Mutating a nanobody against a Bacteroidota cupin protein

The target is a cupin domain-containing protein from Bacteroidota, possibly just one domain of it. The site combines an exposed loop with neighbouring strands, and the binder is a nanobody. All structures and binding outcomes described here come from computation, not experiment.

Target sequence: MSTNLRDYITSSELEDWKPLIEDGINTHGIFVKVLRYDNAIKRAVTFLLKFEAGASYPYHNHPAGEEAFVMDGEVYFNEQKLRKGDYLYTPPTFKHSVKTDTGCVILFIVPQEVEIL

Starting nanobody: QVQLVETGGGLVQAGGSLRLSCVASGGIPSGYVMGWFRQAPGKERDFVAGITGSDGRTYYQDSVKGRFTISRDNAKNTVYLQMNSLKPEDTAVYYCKAARGMSFFYESDDDVWGRGTLVTVSS

Here is the predicted structure of the unmutated complex.
Amino acid sequence: MSTNLRDYITSSELEDWKPLIEDGINTHGIFVKVLRYDNAIKRAVTFLLKFEAGASYPYHNHPAGEEAFVMDGEVYFNEQKLRKGDYLYTPPTFKHSVKTDTGCVILFIVPQEVEIL
Amino acid sequence: QVQLVETGGGLVQAGGSLRLSCVASGGIPSGYVMGWFRQAPGKERDFVAGITGSDGRTYYQDSVKGRFTISRDNAKNTVYLQMNSLKPEDTAVYYCKAARGMSFFYESDDDVWGRGTLVTVSS
């Protein structure tokens, strides 16, 4: 385990947006920047998503919950509209979908893989 | 254990075409994404194209959209990259990769990489 603080810093402005790729899910118009990848459990646990206007993510569950912070734009979690500065924590088993009319950028913390419903 | 072998690289004139193949011996595990990365001299390895296993969704780097097509033949455990309208900036070693979801863009112990095939596009 490194004691150099720089080894734990990620500058998202230096990262390129990559398409979000998930088998069995239509992720068109969604892009990702991973801020923290956990090699012990082999998953991205902290990341930014950019949704282009009109993009959506289907109804799903987060078995260990999810934290979301809207960094830019406007987005619906189910029927609830969130905008820049809004924070959402969904406990385990709380199901939702995500959509945006105009586009958004959201910080996510997701400790376990999503369950698509 | 899955092993990936790329073929189809070579020297081609700008505007030309090549078709890369990636054969996955041992079969491709359920839920894996397959695709192509490339590394130009002096640059980091970069995403080119990907295809999902269960529903065949395709993804492309913006600079190759409309020119490159990724496809698969599950019966042959093979993924293809058809490269058309090639440009000198496409010159790179092309690597086949198989990995789960988000680890597709990140190094993981579960990742499977091919050895690469060189594509050289002359002007």

Numbering runs sequentially along each chain and follows no antibody scheme. At the start, the nanobody's CDR2 loop lies along the target loop from P19 to T27, while CDR3 also reaches the target's V34, Y37, K42 and F47. Every mutation is in the nanobody, and each design is made from and compared with the incumbent, the best design so far.

The first design combines T52→V, D55→Q and Y106→R. T52 and D55 sit by the target's D23, with D55 hydrogen bonding to the G24 backbone, and Y106 rests on target V34 and Y37. The modelled interaction gets much weaker, and no reliable pose emerges. Removing the like charge beside D23 looks sensible, but any benefit appears to be outweighed.

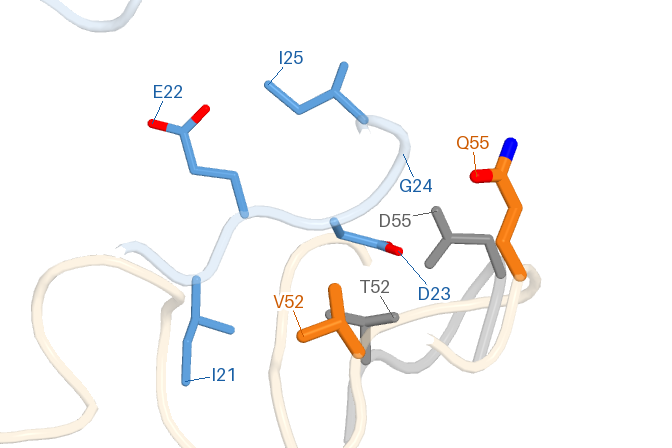
D55→Q and T52→V, with old side chains in gray, new ones in orange and target residues I21 to I25 in blue. Only one of the repeated predictions is pictured each time, with dashes for its possible hydrogen bonds; some don't hold up in repeat predictions, and the text doesn't count them.

Next come G53→D, R57→Y and Y59→R. The G53 backbone hydrogen bonds to target D23, R57 to target I25 and N26, and Y59 to target T27 while covering P19 and I21. Predicted affinity is lower. The new contacts are uncertain, though an aspartate beside D23 could plausibly be repelled.

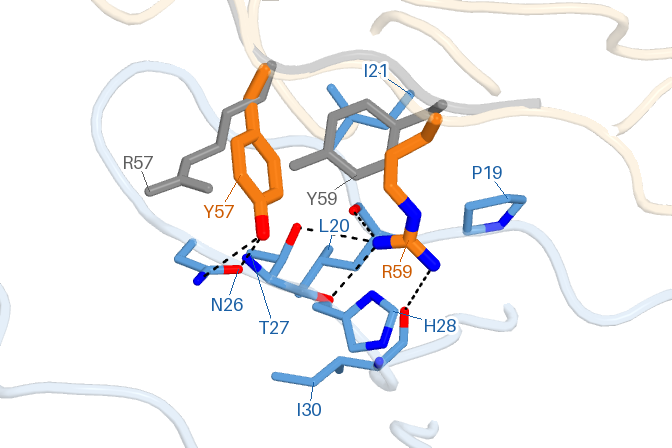
Y59→R and R57→Y near target P19, I21, N26 and T27.

The third design joins Y59→R with V33→P and Y106→Q. V33, in CDR1, shares the target's I21 with Y59, and Y106 hydrogen bonds to the backbone of target V34. The modelled interface deteriorates sharply, leaving the nanobody without a dependable placement. All three CDRs change at once, so no single mutation can be blamed.

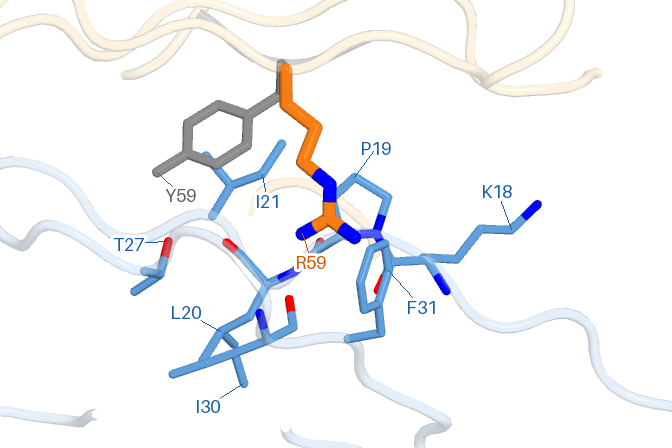
Y59→R, laid onto the earlier design's pose, with target P19, I21 and T27.

Another design carries R57→Q, F104→Y and Y106→I. R57 lies against target I25 and N26, F104 only grazes target I21, and Y106 covers target V34 and Y37. Together these are predicted to be harmless, but the starting design stays the incumbent. Q57 keeps the bond to the I25 backbone, Y104 finds no steady partner, and I106 keeps the packing without the hydrogen bond. That suggests the tyrosine's bond to V34 is dispensable.

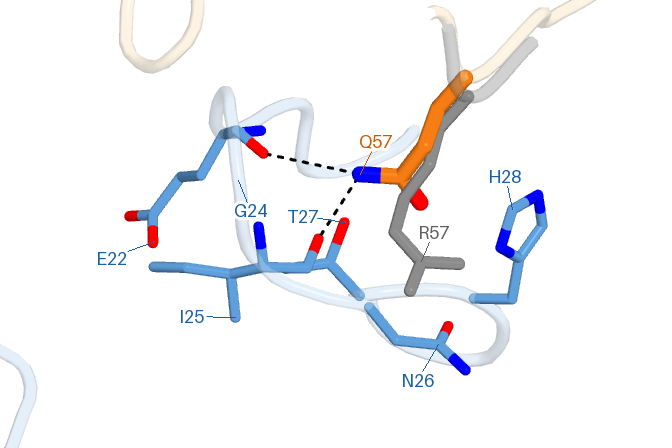
R57→Q beside target I25, N26 and T27.

G31→S, G53→D and D55→S all surround the target's D23: G31 brushes it, G53 bonds to it through the backbone, and D55 holds a like charge nearby. The set is expected to reduce affinity. No trustworthy pose shows why, but this is the second setback involving G53→D, so the tight approach to D23 may favor glycine.

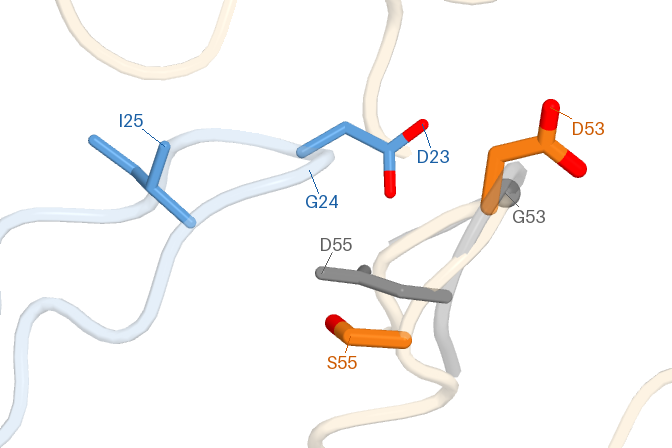
D55→S and G53→D with target D23, G24 and I25.

S103→I alone replaces a small polar CDR3 residue that leans on the target's Y37. The modelled interaction gets stronger, and this design becomes the incumbent. I103 still meets Y37, and its larger nonpolar surface probably suits the ring better. Elsewhere, binder M102 gains a backbone hydrogen bond with target I21 and binder Y106 reaches target K33, while binder S54 loses its bond to target G24.

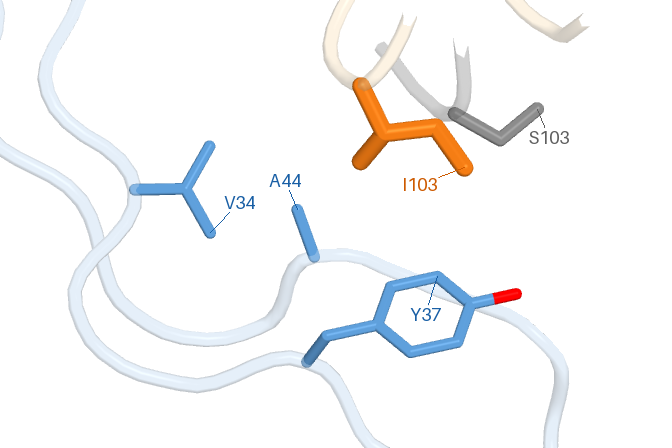
S103→I among target V34, Y37 and A44.

With I103 carried forward, T58→P alters a CDR2 residue that has no steady contact with the target. Predicted affinity is essentially unchanged, and the mutation is not kept. The proline finds no partner either, and neighbouring R57 loses its bond to the target's I25 backbone at little apparent cost.

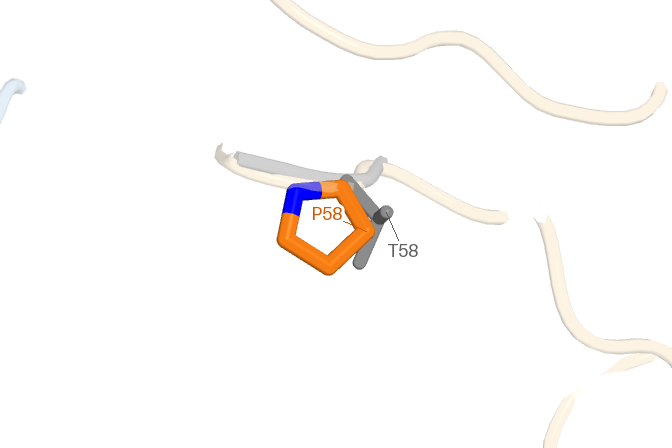
T58→P, with no target residue close enough to be drawn.

Y59→F removes the hydroxyl from a tyrosine that bonds to target T27 and covers P19 and I21. The modelled interface holds about level, and the incumbent stays. F59 retains the I21 contact but not the others, which suggests that the ring matters more here than the hydroxyl.

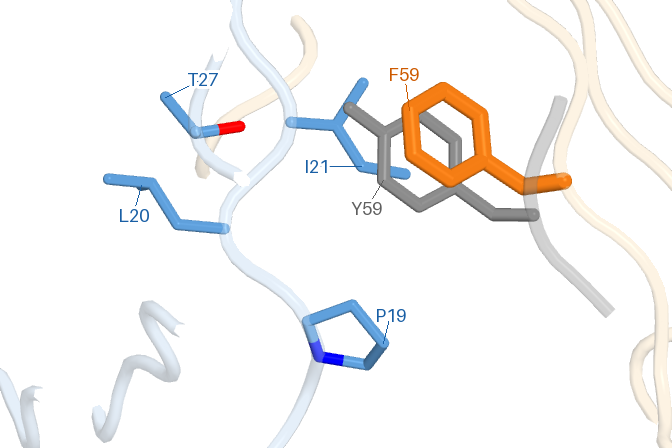
Y59→F beside target P19, L20, I21 and T27.

The following design makes D55→L, R57→K and F105→E. D55 touches target G24, R57 touches target I25 and N26, and F105 lies across target K18, P19 and I21. Predicted affinity is far lower, and the pose is unresolved. A charged glutamate against the nonpolar P19 and I21 is one possible cause, although the CDR2 mutations could contribute.

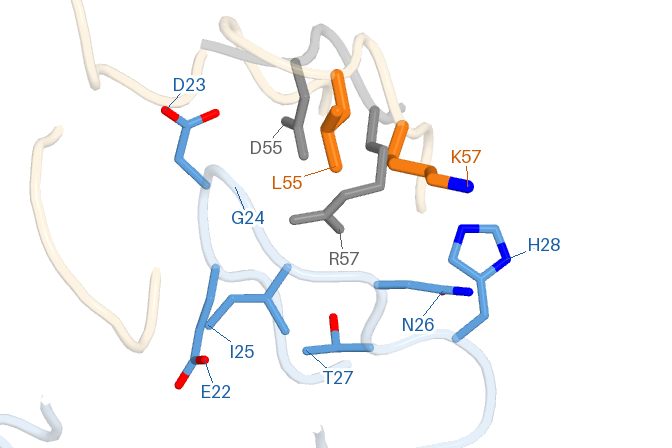
D55→L and R57→K along the target loop from E22 to H28.

T52→F, R57→Y and D110→Y each introduce an aromatic ring. Beforehand, T52 rests on target D23, R57 on target I25 and N26, and D110 forms a salt bridge with target K42. The combination is predicted to be very harmful. Its contacts cannot be read with confidence, but phenylalanine may be too bulky for the place threonine occupies.

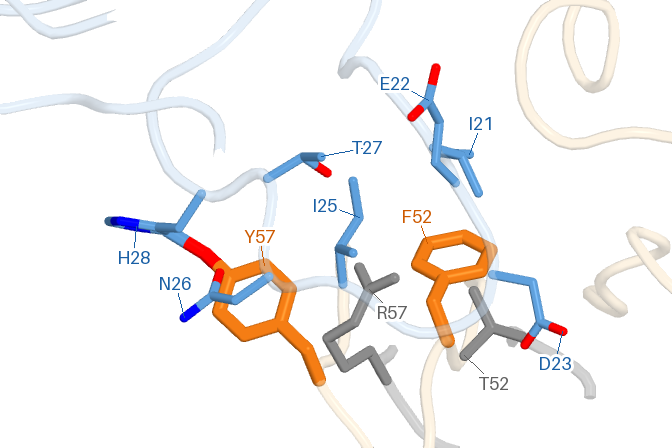
R57→Y and T52→F near target D23, I25 and N26.

Y59→R returns alongside F105→W and Y106→W. Y59 and F105 share the target's P19 and I21, while Y106 contacts its K33 and V34. The modelled interaction becomes far weaker, with no convincing pose. Every design containing R59 has lost ground, consistent with a charge suiting this nonpolar patch poorly, though it has never been tested alone.

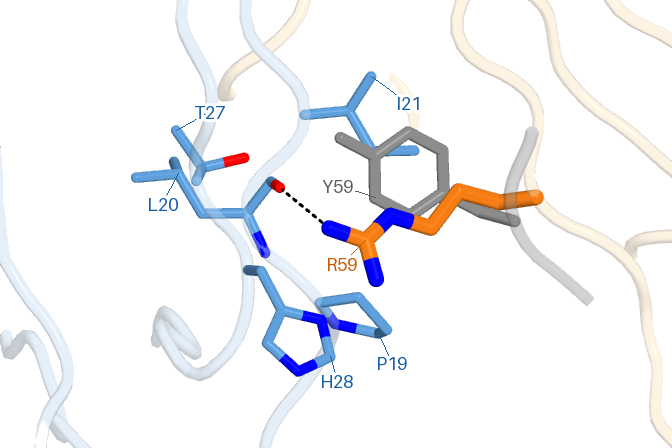
Y59→R with target P19, I21, T27 and H28.

Within CDR3, the next design makes M102→F, F105→V and D109→P. M102 sits against target L20, A44 and F47, F105 spans target K18, P19 and I21, and D109 only skims target N39 and K42. The modelled interface improves, and all three mutations pass into the new incumbent. F102 now meets the target's E22 and F47, V105 keeps only K18, and P109 rests on target Y37.

The surrounding contacts shift too. In the nanobody framework, D46 forms a salt bridge with target K18, and the nanobody's own F47 covers target P19 and I21. Binder D55 lets go of target G24, and binder I103 of Y37. The smaller valine may make room for the framework to take over the patch, but no mutation is isolated here.

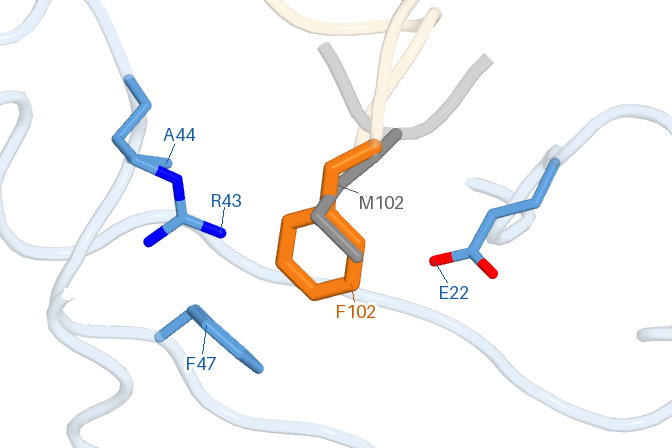
M102→F, with the old binder laid onto the new pose, near target E22, A44 and F47.

R57→N, E107→D and S108→G follow. In this incumbent R57 leans on target N26, E107 has no steady partner, and S108 hydrogen bonds to target Y37. Predicted affinity hardly moves, so the set is not adopted. N57 touches target H28, while D107 lies against Y37 and bonds to it through the backbone. Binder Y106 and P109 both leave Y37, so gains and losses may cancel.

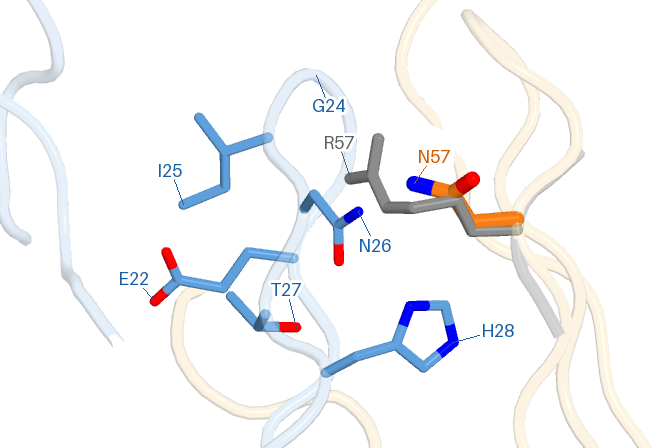
R57→N beside target N26, T27 and H28.

S108→G appears again, now with Y106→H and D110→H. Y106 covers target V34 and Y37, S108 bonds to that same Y37, and D110 pairs with target K42. These mutations are expected to enhance affinity, and the design takes over as incumbent. H106 preserves the packing, G108 makes only glancing contact, and H110 gives up the salt bridge. Binder E107 now engages Y37 through packing and a backbone hydrogen bond, and binder P109 moves from Y37 to K42. Glycine may let the loop settle differently, but similar shifts brought no gain in the previous design, so the contacts do not fully explain this one.

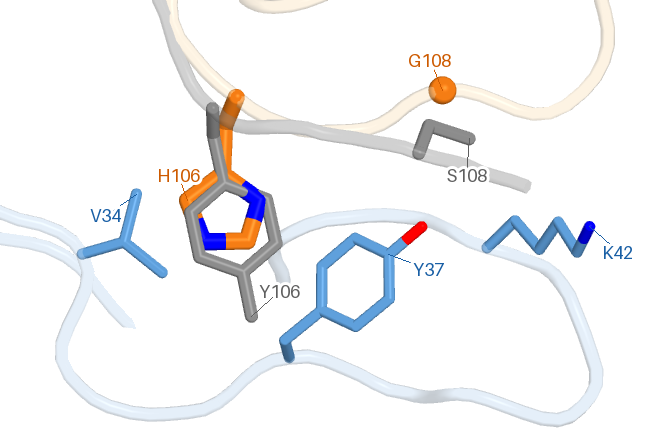
Y106→H and S108→G with target V34, Y37 and K42.

The next mutations are G31→D, Y59→V and V105→M. G31 grazes target D23 and V105 touches target K18, while Y59 now covers the target's P19, I21 and H28 and hydrogen bonds to its T27. The modelled interface deteriorates badly, and the nanobody's position becomes uncertain. Losing the ring at 59 and adding an acid near D23 are both plausible causes.

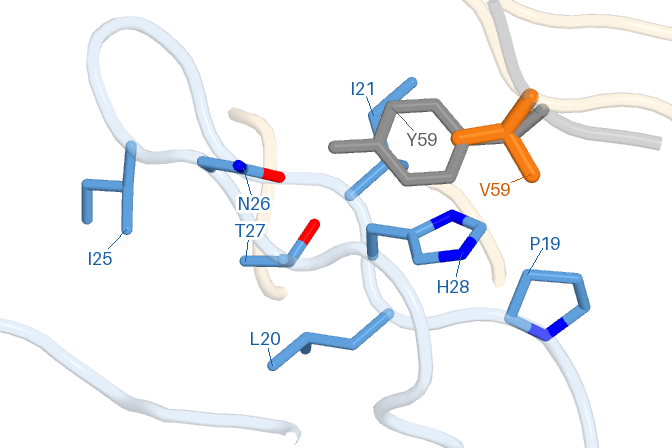
Y59→V among target P19, I21, T27 and H28.

F102→M restores the original methionine where phenylalanine contacts the target's E22, F47 and V114. The reversal is predicted to be harmless, with no gain either, and F102 stays. Methionine keeps E22 and F47 but misses V114. Either large nonpolar side chain seems adequate, so M102→F probably does not account by itself for the earlier improvement.

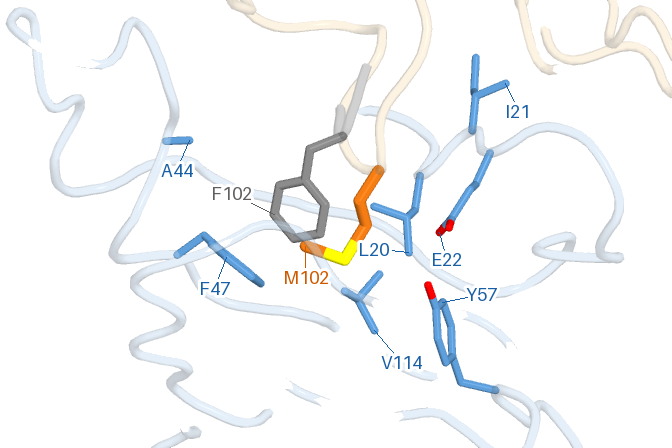
F102→M near target E22, F47 and V114.

E107→D shortens a side chain that lies on target Y37 and forms a salt bridge with target K42. The modelled interaction is about as strong as before, and the incumbent keeps E107. D107 retains the packing and backbone bond to Y37 but loses the salt bridge, suggesting that this charge pair adds little, as is common for pairs exposed to water.

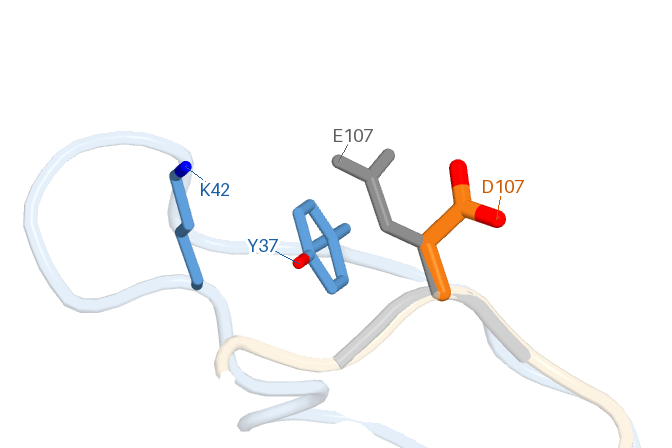
E107→D beside target Y37 and K42.

Y59→W enlarges the ring that covers target P19, I21 and H28 and removes the hydroxyl near target T27. Predicted affinity is much lower. Tryptophan touches the same patch but makes no hydrogen bonds to T27. Since phenylalanine also lacks the hydroxyl and is tolerated in an earlier incumbent, bulk or shape is the likelier problem, although the T27 bonds may matter more in the present pose.

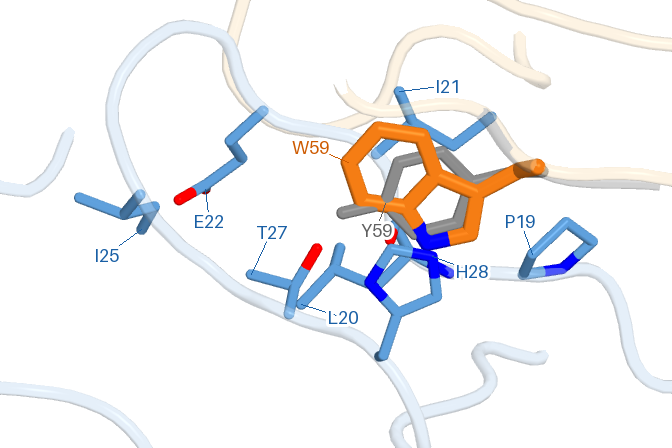
Y59→W with target P19, I21, T27 and H28.

The best design overall is therefore the incumbent carrying M102→F, S103→I, F105→V, Y106→H, S108→G, D109→P and D110→H, all in CDR3. Its predicted affinity is far higher than that of the starting nanobody, and its interface is modelled with moderate confidence.

Final nanobody: QVQLVETGGGLVQAGGSLRLSCVASGGIPSGYVMGWFRQAPGKERDFVAGITGSDGRTYYQDSVKGRFTISRDNAKNTVYLQMNSLKPEDTAVYYCKAARGFIFVHEGPHDVWGRGTLVTVSS

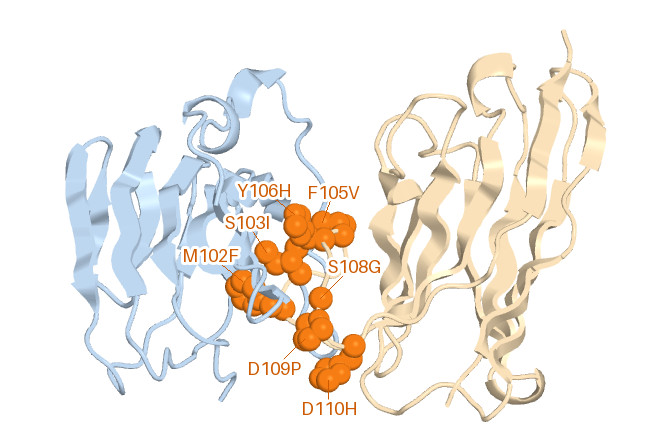
The whole final complex, with the target in pale blue, the nanobody in pale orange and side chains that differ from the start as orange spheres.

Against the target loop, the predictions favor nonpolar cover for P19 and I21, supplied by the nanobody's V33, F47, Y59 and F104. Position 59 gives the clearest lesson: tyrosine fits, phenylalanine is tolerated where tested, tryptophan is predicted to be very harmful, and arginine and valine appear only in designs that lose ground. The predictions also favor keeping the small binder residues T52, G53 and S54 around target D23 and avoiding new acids or bulk there, though that evidence comes from combined mutations. Binder position 57 can accept a neutral polar side chain.

Toward the strands, they favor a large nonpolar residue at binder position 102 and isoleucine at 103, the only mutation shown to help alone, which ends up against the target's V32, V34 and F47. Binder position 106 should pack against target V34 and Y37, as tyrosine, isoleucine and histidine all do. The binder's V105, G108 and P109 belong to favorable combinations, with their individual contributions unknown. Salt bridges to target K42 look dispensable, so the predictions put well-fitted packing ahead of charge pairing at that edge of the site.